User: The target is a bacterial tRNA (cytidine(34)-2'-O)-methyltransferase.

Target sequence: MNEVVLYQPEIPPNTGNIIRLCANTQSKLSLIRPLGFELDNKHMRRAGLDYHDQSIVNVFDSFESWFSQRQCPFYTLSTHGKKYYHQQSYSHENIIMFGPETRGLPDHIRFHQMATCIKIPMAKAQRSLNLSNSVAICLYEVLRQQSFNFV

Starting binder: GDEDEDEDEDALEELERYAEAIRNQFRTARPQARFLEEALGLPETAEALLEAVRETAEDQRNYLLAFARDEGLDEEYAEELFDEAFDEFEAGQ

Here is the predicted structure of the unmutated complex.
Amino acid sequence: MNEVVLYQPEIPPNTGNIIRLCANTQSKLSLIRPLGFELDNKHMRRAGLDYHDQSIVNVFDSFESWFSQRQCPFYTLSTHGKKYYHQQSYSHENIIMFGPETRGLPDHIRFHQMATCIKIPMAKAQRSLNLSNSVAICLYEVLRQQSFNFV
Amino acid sequence: GDEDEDEDEDALEELERYAEAIRNQFRTARPQARFLEEALGLPETAEALLEAVRETAEDQRNYLLAFARDEGLDEEYAEELFDEAFDEFEAGQ
């Protein structure tokens, strides 16, 4: 099972889209606090999410708390990455971490010794991608290399 | 005093911030899908991106309207913010 990790996400509509995407693809979703919004039943209801969608979501108090339970290689998405996301060879289980919408990942996480920092190639002078679009792009390349075995 | 409280102005700013994030999703999706297909040779990813955007559009519309309703904001304004962004996305076909 692949895992998407959102580090300190700030915008509820983006997170809601990613929850749906992960539920639809049988991917695990981890959220690392602090969140820029309250994750409660009211917020989930507004996003149109049910308890099944919520069961794939895990919340961690810090990066260190999350990493203590994984202790394995992971990818970090950043415009500072020197490796293109689509040129990586993904395994049967992959972890991809995405930063907060307005700040990106801190350097000590982005370039963590267990991390491979990747980027999405973009046309010159394009504005930054929306977080949920970035997740969809990366996750579907992983799934494509896995021959969409979640079906 | 004025019956408008700071919470209403904060909620309005929050509504507009959420709507701008949704607009950004719509505005960046087609240019990026085109780049994925044409420059990177990844048509399946391009199609998946656009489908993901379409699949979540109704959820995002409902989110904005529900947020506006819950916070006592103008729902017609929230609907207009979403519809303008989505109409622009659809027109890019």

All structures and binding outcomes here are computed, and none has experimental support.

Imagine the starting binder, our template, with F35I and A66Y. How would its predicted affinity compare?

Reply: Its predicted affinity is lower, so the template stays. On helix 1, F35 lies against the target's P121, M122 and A123, and the smaller isoleucine loses P121. On helix 2, tyrosine touches the target's R46 as alanine does, while the binder's D70 stops packing there. Either mutation could be responsible.

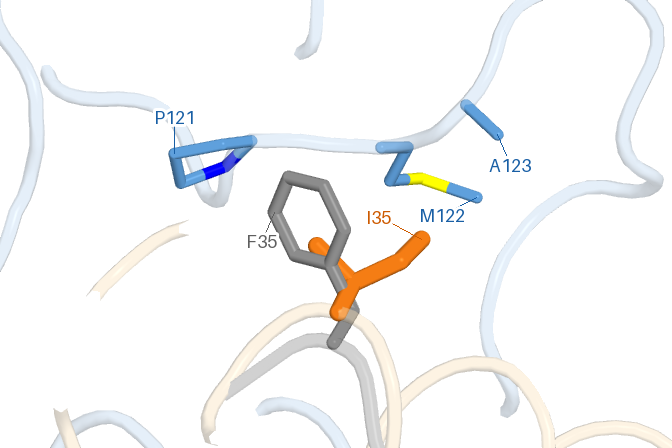
F35I beside target P121, M122 and A123, with the old side chain gray, the new one orange and target residues blue. Throughout, dashed lines are the polar contacts of just the one model drawn; the discussion ignores those that don't recur across predictions.

User: Is the Q25R variant predicted to retain less affinity than the template?

Reply: No, it is predicted to retain about the same, and Q25R is not adopted. On helix 1, Q25 hydrogen-bonds to the target's N17, S132 and N133. Arginine keeps the last two bonds and packs against N17, so another long polar side chain seems able to serve.

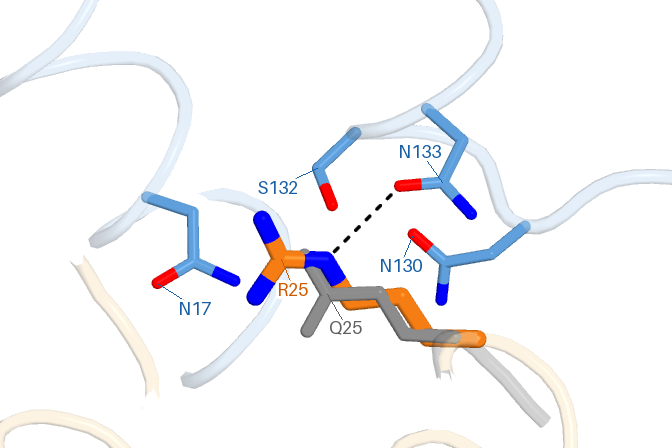
Q25R with target N17, N130, S132 and N133.

User: Is weaker binding predicted with F35Y and Q60L?

Reply: Yes, much weaker binding is predicted, and both are dropped. Tyrosine keeps all of F35's partners. On helix 2, leucine cannot make Q60's hydrogen bond to the target's N17 and only grazes it. That loss is a plausible cause, though neither mutation appears alone.

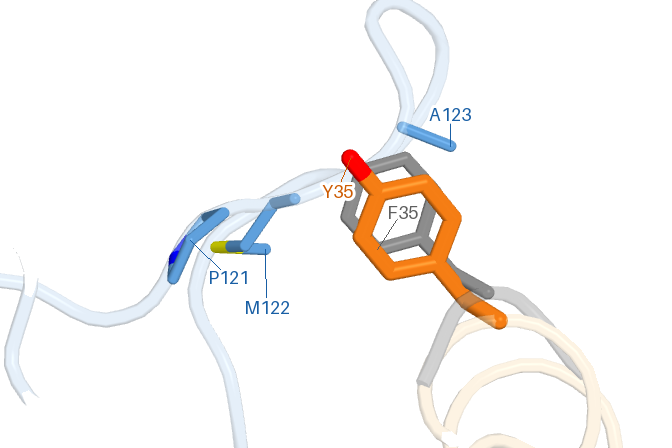
F35Y with target P121, M122 and A123.

User: Is A29I with L42D favourable or unfavourable for modelled binding?

Reply: Strongly unfavourable in the prediction, so the template stands. Isoleucine presses more closely on the target's N133. In the binder's loop, aspartate trades L42's packing on target H86 for a salt bridge with R144. Binder L40 and T45 also lose contact with target P121 and I137, respectively, which may outweigh the new bridge.

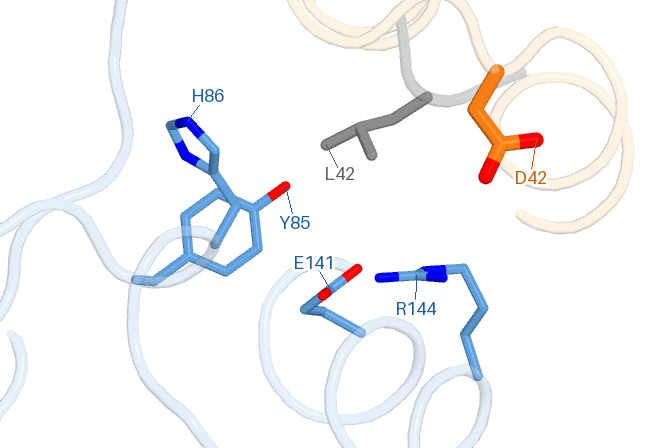
L42D with target Y85, H86, E141 and R144.

User: So if I introduce T56N, does predicted binding go down?

Reply: No, predicted binding goes up, and this variant becomes the template. Both side chains rest against the target's N17 from helix 2, and the binder's Q25 loses a hydrogen bond to target N133. The contacts don't explain the gain.

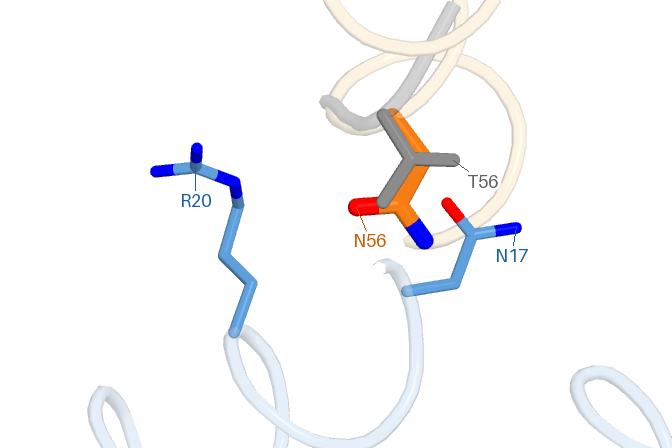
T56N with target N17 and R20.

User: Would L49V with D70I be expected to bind any differently from the template?

Reply: Yes, far more weakly by prediction, with no reliable placement on the target, so neither is kept. In the template's helix 2, L49 packs against target N133 and I137, and D70 forms a salt bridge with target R46. Valine has less reach and isoleucine has no charge, so either could matter.

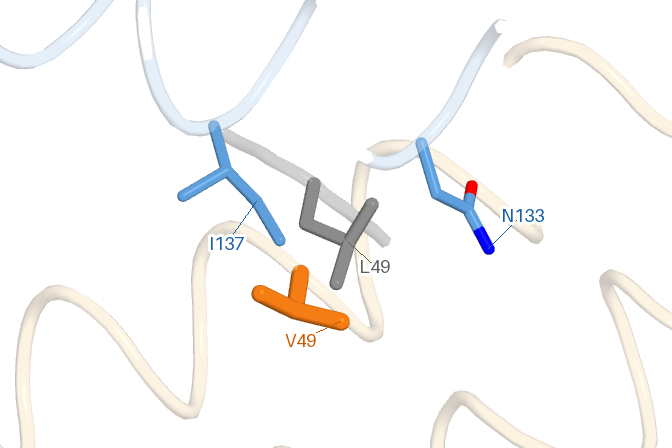
L49V with target N133 and I137.

User: Imagine a version differing only by Q32F. How would its computed affinity compare?

Reply: Its computed affinity is much lower, and Q32 stays. This helix 1 glutamine hydrogen-bonds to the backbone of the target's P121. Phenylalanine contacts target I120, L129 and I137 but cannot form that bond. The extra hydrophobic contact apparently fails to pay for leaving a backbone group without its partner.

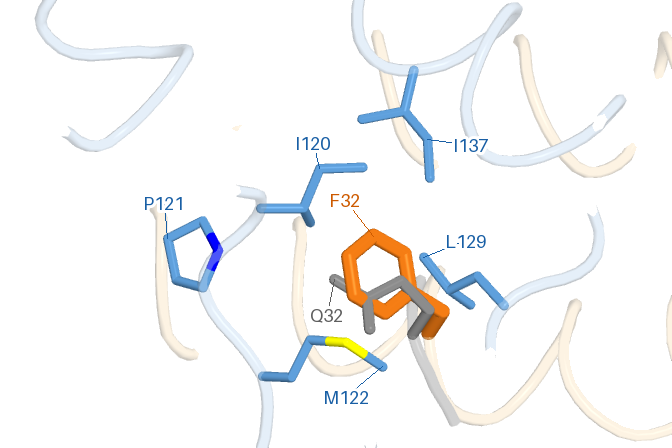
Q32F with target I120, P121, M122, L129 and I137.

User: Is the N56L variant expected to retain less affinity?

Reply: Yes, it is predicted to retain less, so N56 remains. Leucine reaches beyond the target's N17 to R20 and L21, while binder Q25 swaps a hydrogen bond from target S132 to N133. With asparagine ahead of both leucine and threonine, an amide may best suit these partly polar surroundings.

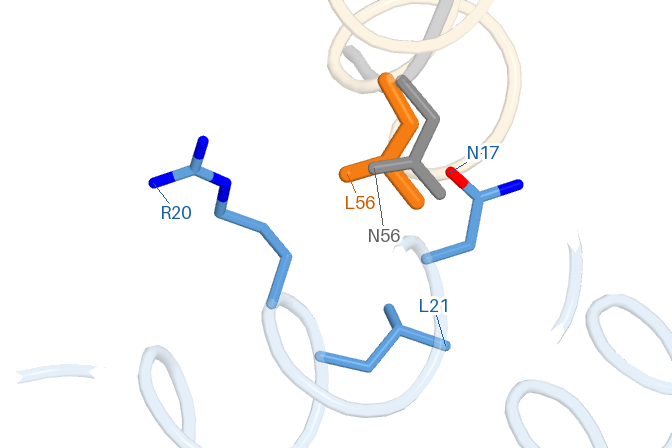
N56L with target N17, R20 and L21.

User: Is the D59N variant predicted to bind less well?

Reply: No, comparable binding is predicted, and the template keeps D59. Its salt bridge from helix 2 to the target's R20 becomes simple packing with asparagine, suggesting that the charge contributes little.

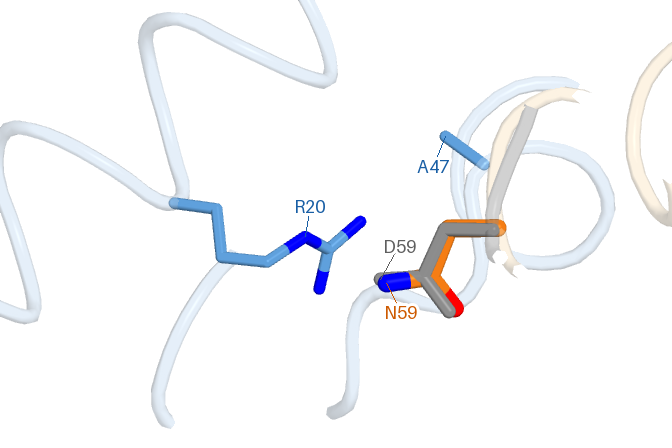
D59N with target R20 and A47.

User: Is A29L with Y63D favourable or unfavourable?

Reply: It is predicted to be very unfavourable, with no dependable bound arrangement, and is discarded. The template's Y63, on helix 2, covers target P12, P13, R46 and A47, which a short, charged aspartate probably cannot do. Leucine also adds bulk where A29 just brushes target N133, so the cause is not isolated.

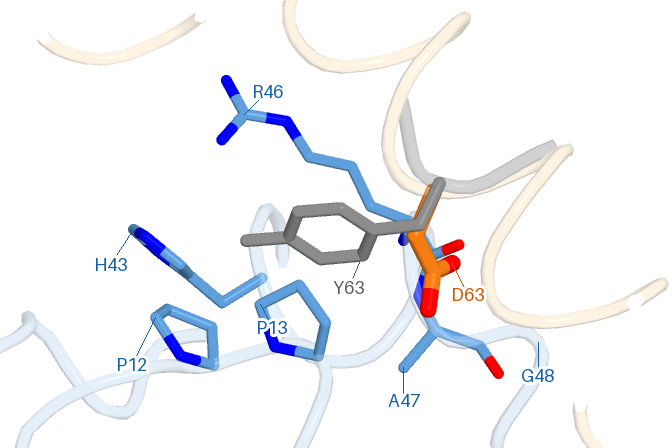
Y63D laid onto the template's pose, with target P12, P13, H43, R46, A47 and G48.

User: If I introduce L40H, does modelled binding go down?

Reply: Yes, predicted binding drops sharply, so L40 stays. Late in helix 1, this leucine nestles against the target's H86 and P121, whereas histidine finds no consistent partner. A flat, more polar ring seems a poor substitute for the nonpolar branch.

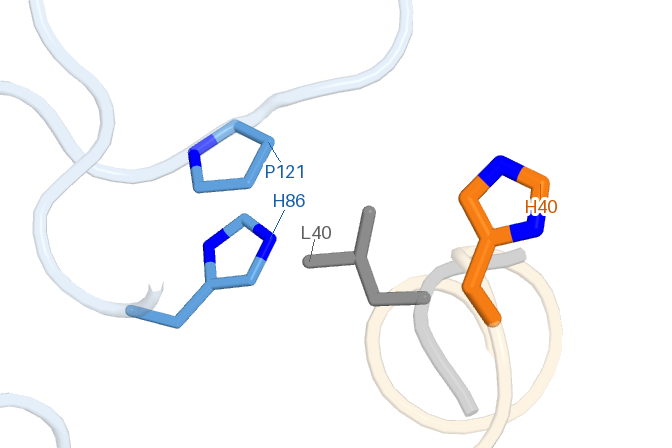
L40H with target H86 and P121.

User: Would N24S with A48L be expected to bind any differently?

Reply: Yes, more strongly in the model, and both enter the template. On helix 2, leucine extends A48's contact with the target's Y140 to F148. On helix 1, serine only skims the target around S128 and N130, much as asparagine does. Fuller packing on the two aromatic rings is a likely explanation, but the mutations arrive together.

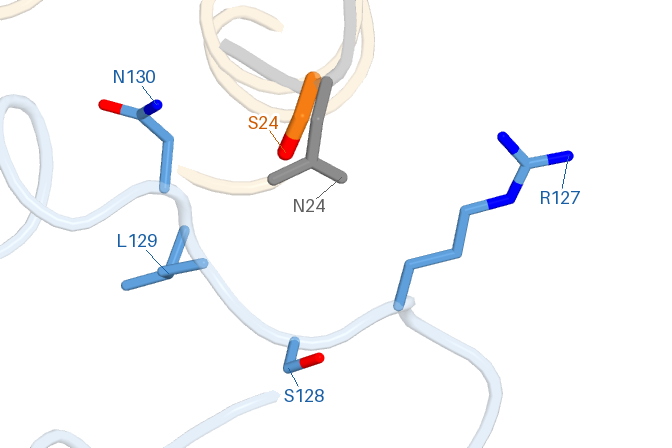
N24S with target R127, S128, L129 and N130.

User: Imagine the template with Y18V and P31S. How would its predicted affinity compare?

Reply: Predicted affinity is far lower, with no convincing docked structure, so neither carries forward. The template's Y18 spreads over target I11, P12 and P13, probably too broad a patch for valine. P31 hardly meets target Q126, but replacing a proline could alter the shape of helix 1.

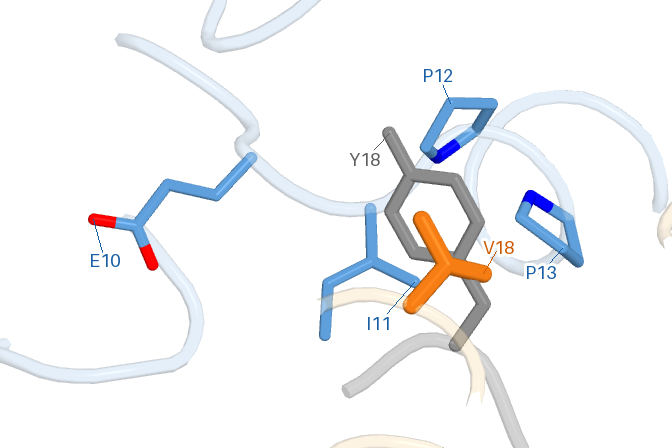
Y18V with target E10, I11, P12 and P13.

User: Does the variant with R17L and L42F retain less computed affinity?

Reply: Yes, less by prediction, and the template is unchanged. On helix 1, leucine replaces R17's hydrogen bond to the target's E10 backbone with packing on I11. Phenylalanine keeps target H86 and adds R144, while binder T45 loses target I137. The contacts single out neither mutation.

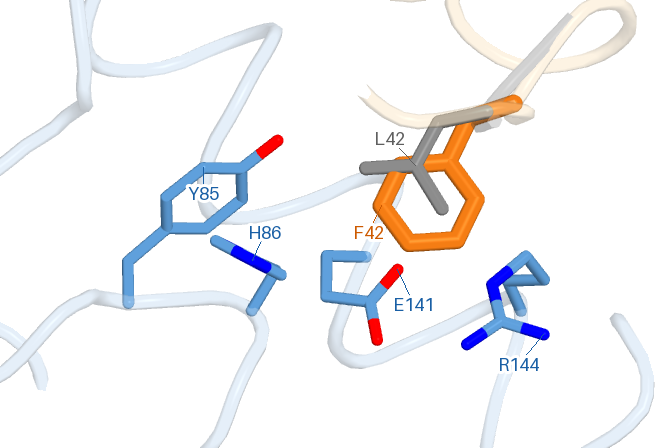
L42F with target Y85, H86, E141 and R144.

User: Is weaker binding expected with L42R and A52F?

Reply: No, better binding is predicted, and both are kept. Arginine hydrogen-bonds to the target's H86 backbone and forms a salt bridge with E141, despite the like charge of nearby R144. On helix 2, A52 scarcely reaches the target, whereas phenylalanine packs against its N17, L21, S132 and A136, apparently filling spare room. Either or both may supply the gain.

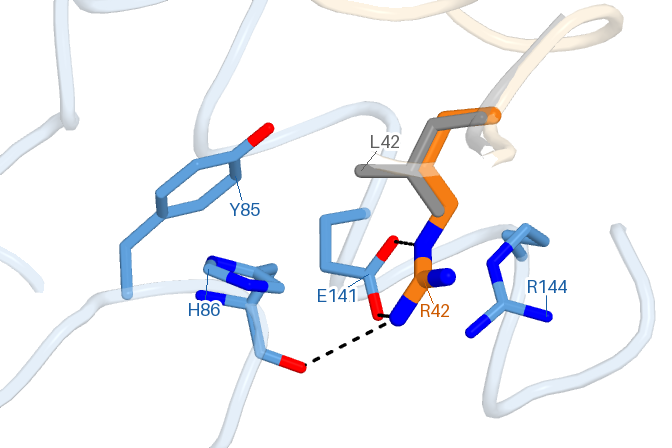
L42R with target Y85, H86, E141 and R144.

User: Which design is best overall?

Reply: This latest template, carrying N24S, L42R, A48L, A52F and T56N. Its interface is modelled with confidence, and its predicted binding is far better than the starting binder's.

Final binder: GDEDEDEDEDALEELERYAEAIRSQFRTARPQARFLEEALGRPETAELLLEFVRENAEDQRNYLLAFARDEGLDEEYAEELFDEAFDEFEAGQ

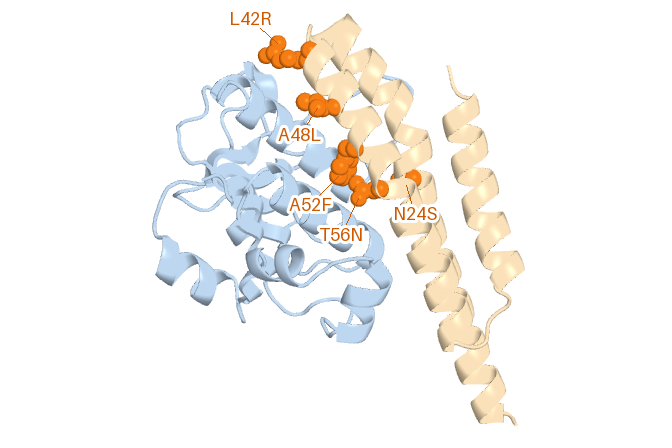
The final complex, with the target pale blue, the binder pale orange and side chains that differ from the start as orange spheres.

User: What does this target want from a binder?

Reply: The clearest preferences in the predictions come from single mutations. They favor glutamine at binder position 32 to meet the target's P121 backbone, leucine at 40 against target H86 and P121, and asparagine at 56, which in the final model hydrogen-bonds to target R20. Binder position 25 accepts glutamine or arginine, and 59 accepts aspartate or asparagine.

Paired mutations give less certain guidance. They favor binder aromatics Y18 and Y63 over the target's P12 and P13, and F35 beside its P121. Hydrophobic bulk appears to suit binder L48 against target Y140 and F148, L49 against I137, and F52 against L21 and A136. The favored polar pairs are binder R42 with target E141, Q60 with N17, and D70 with R46.

The predictions discourage shrinking those large packing residues, placing histidine at binder position 40, and exchanging the amides at 32 or 56 for hydrophobic groups, even when the replacement touches more of the target.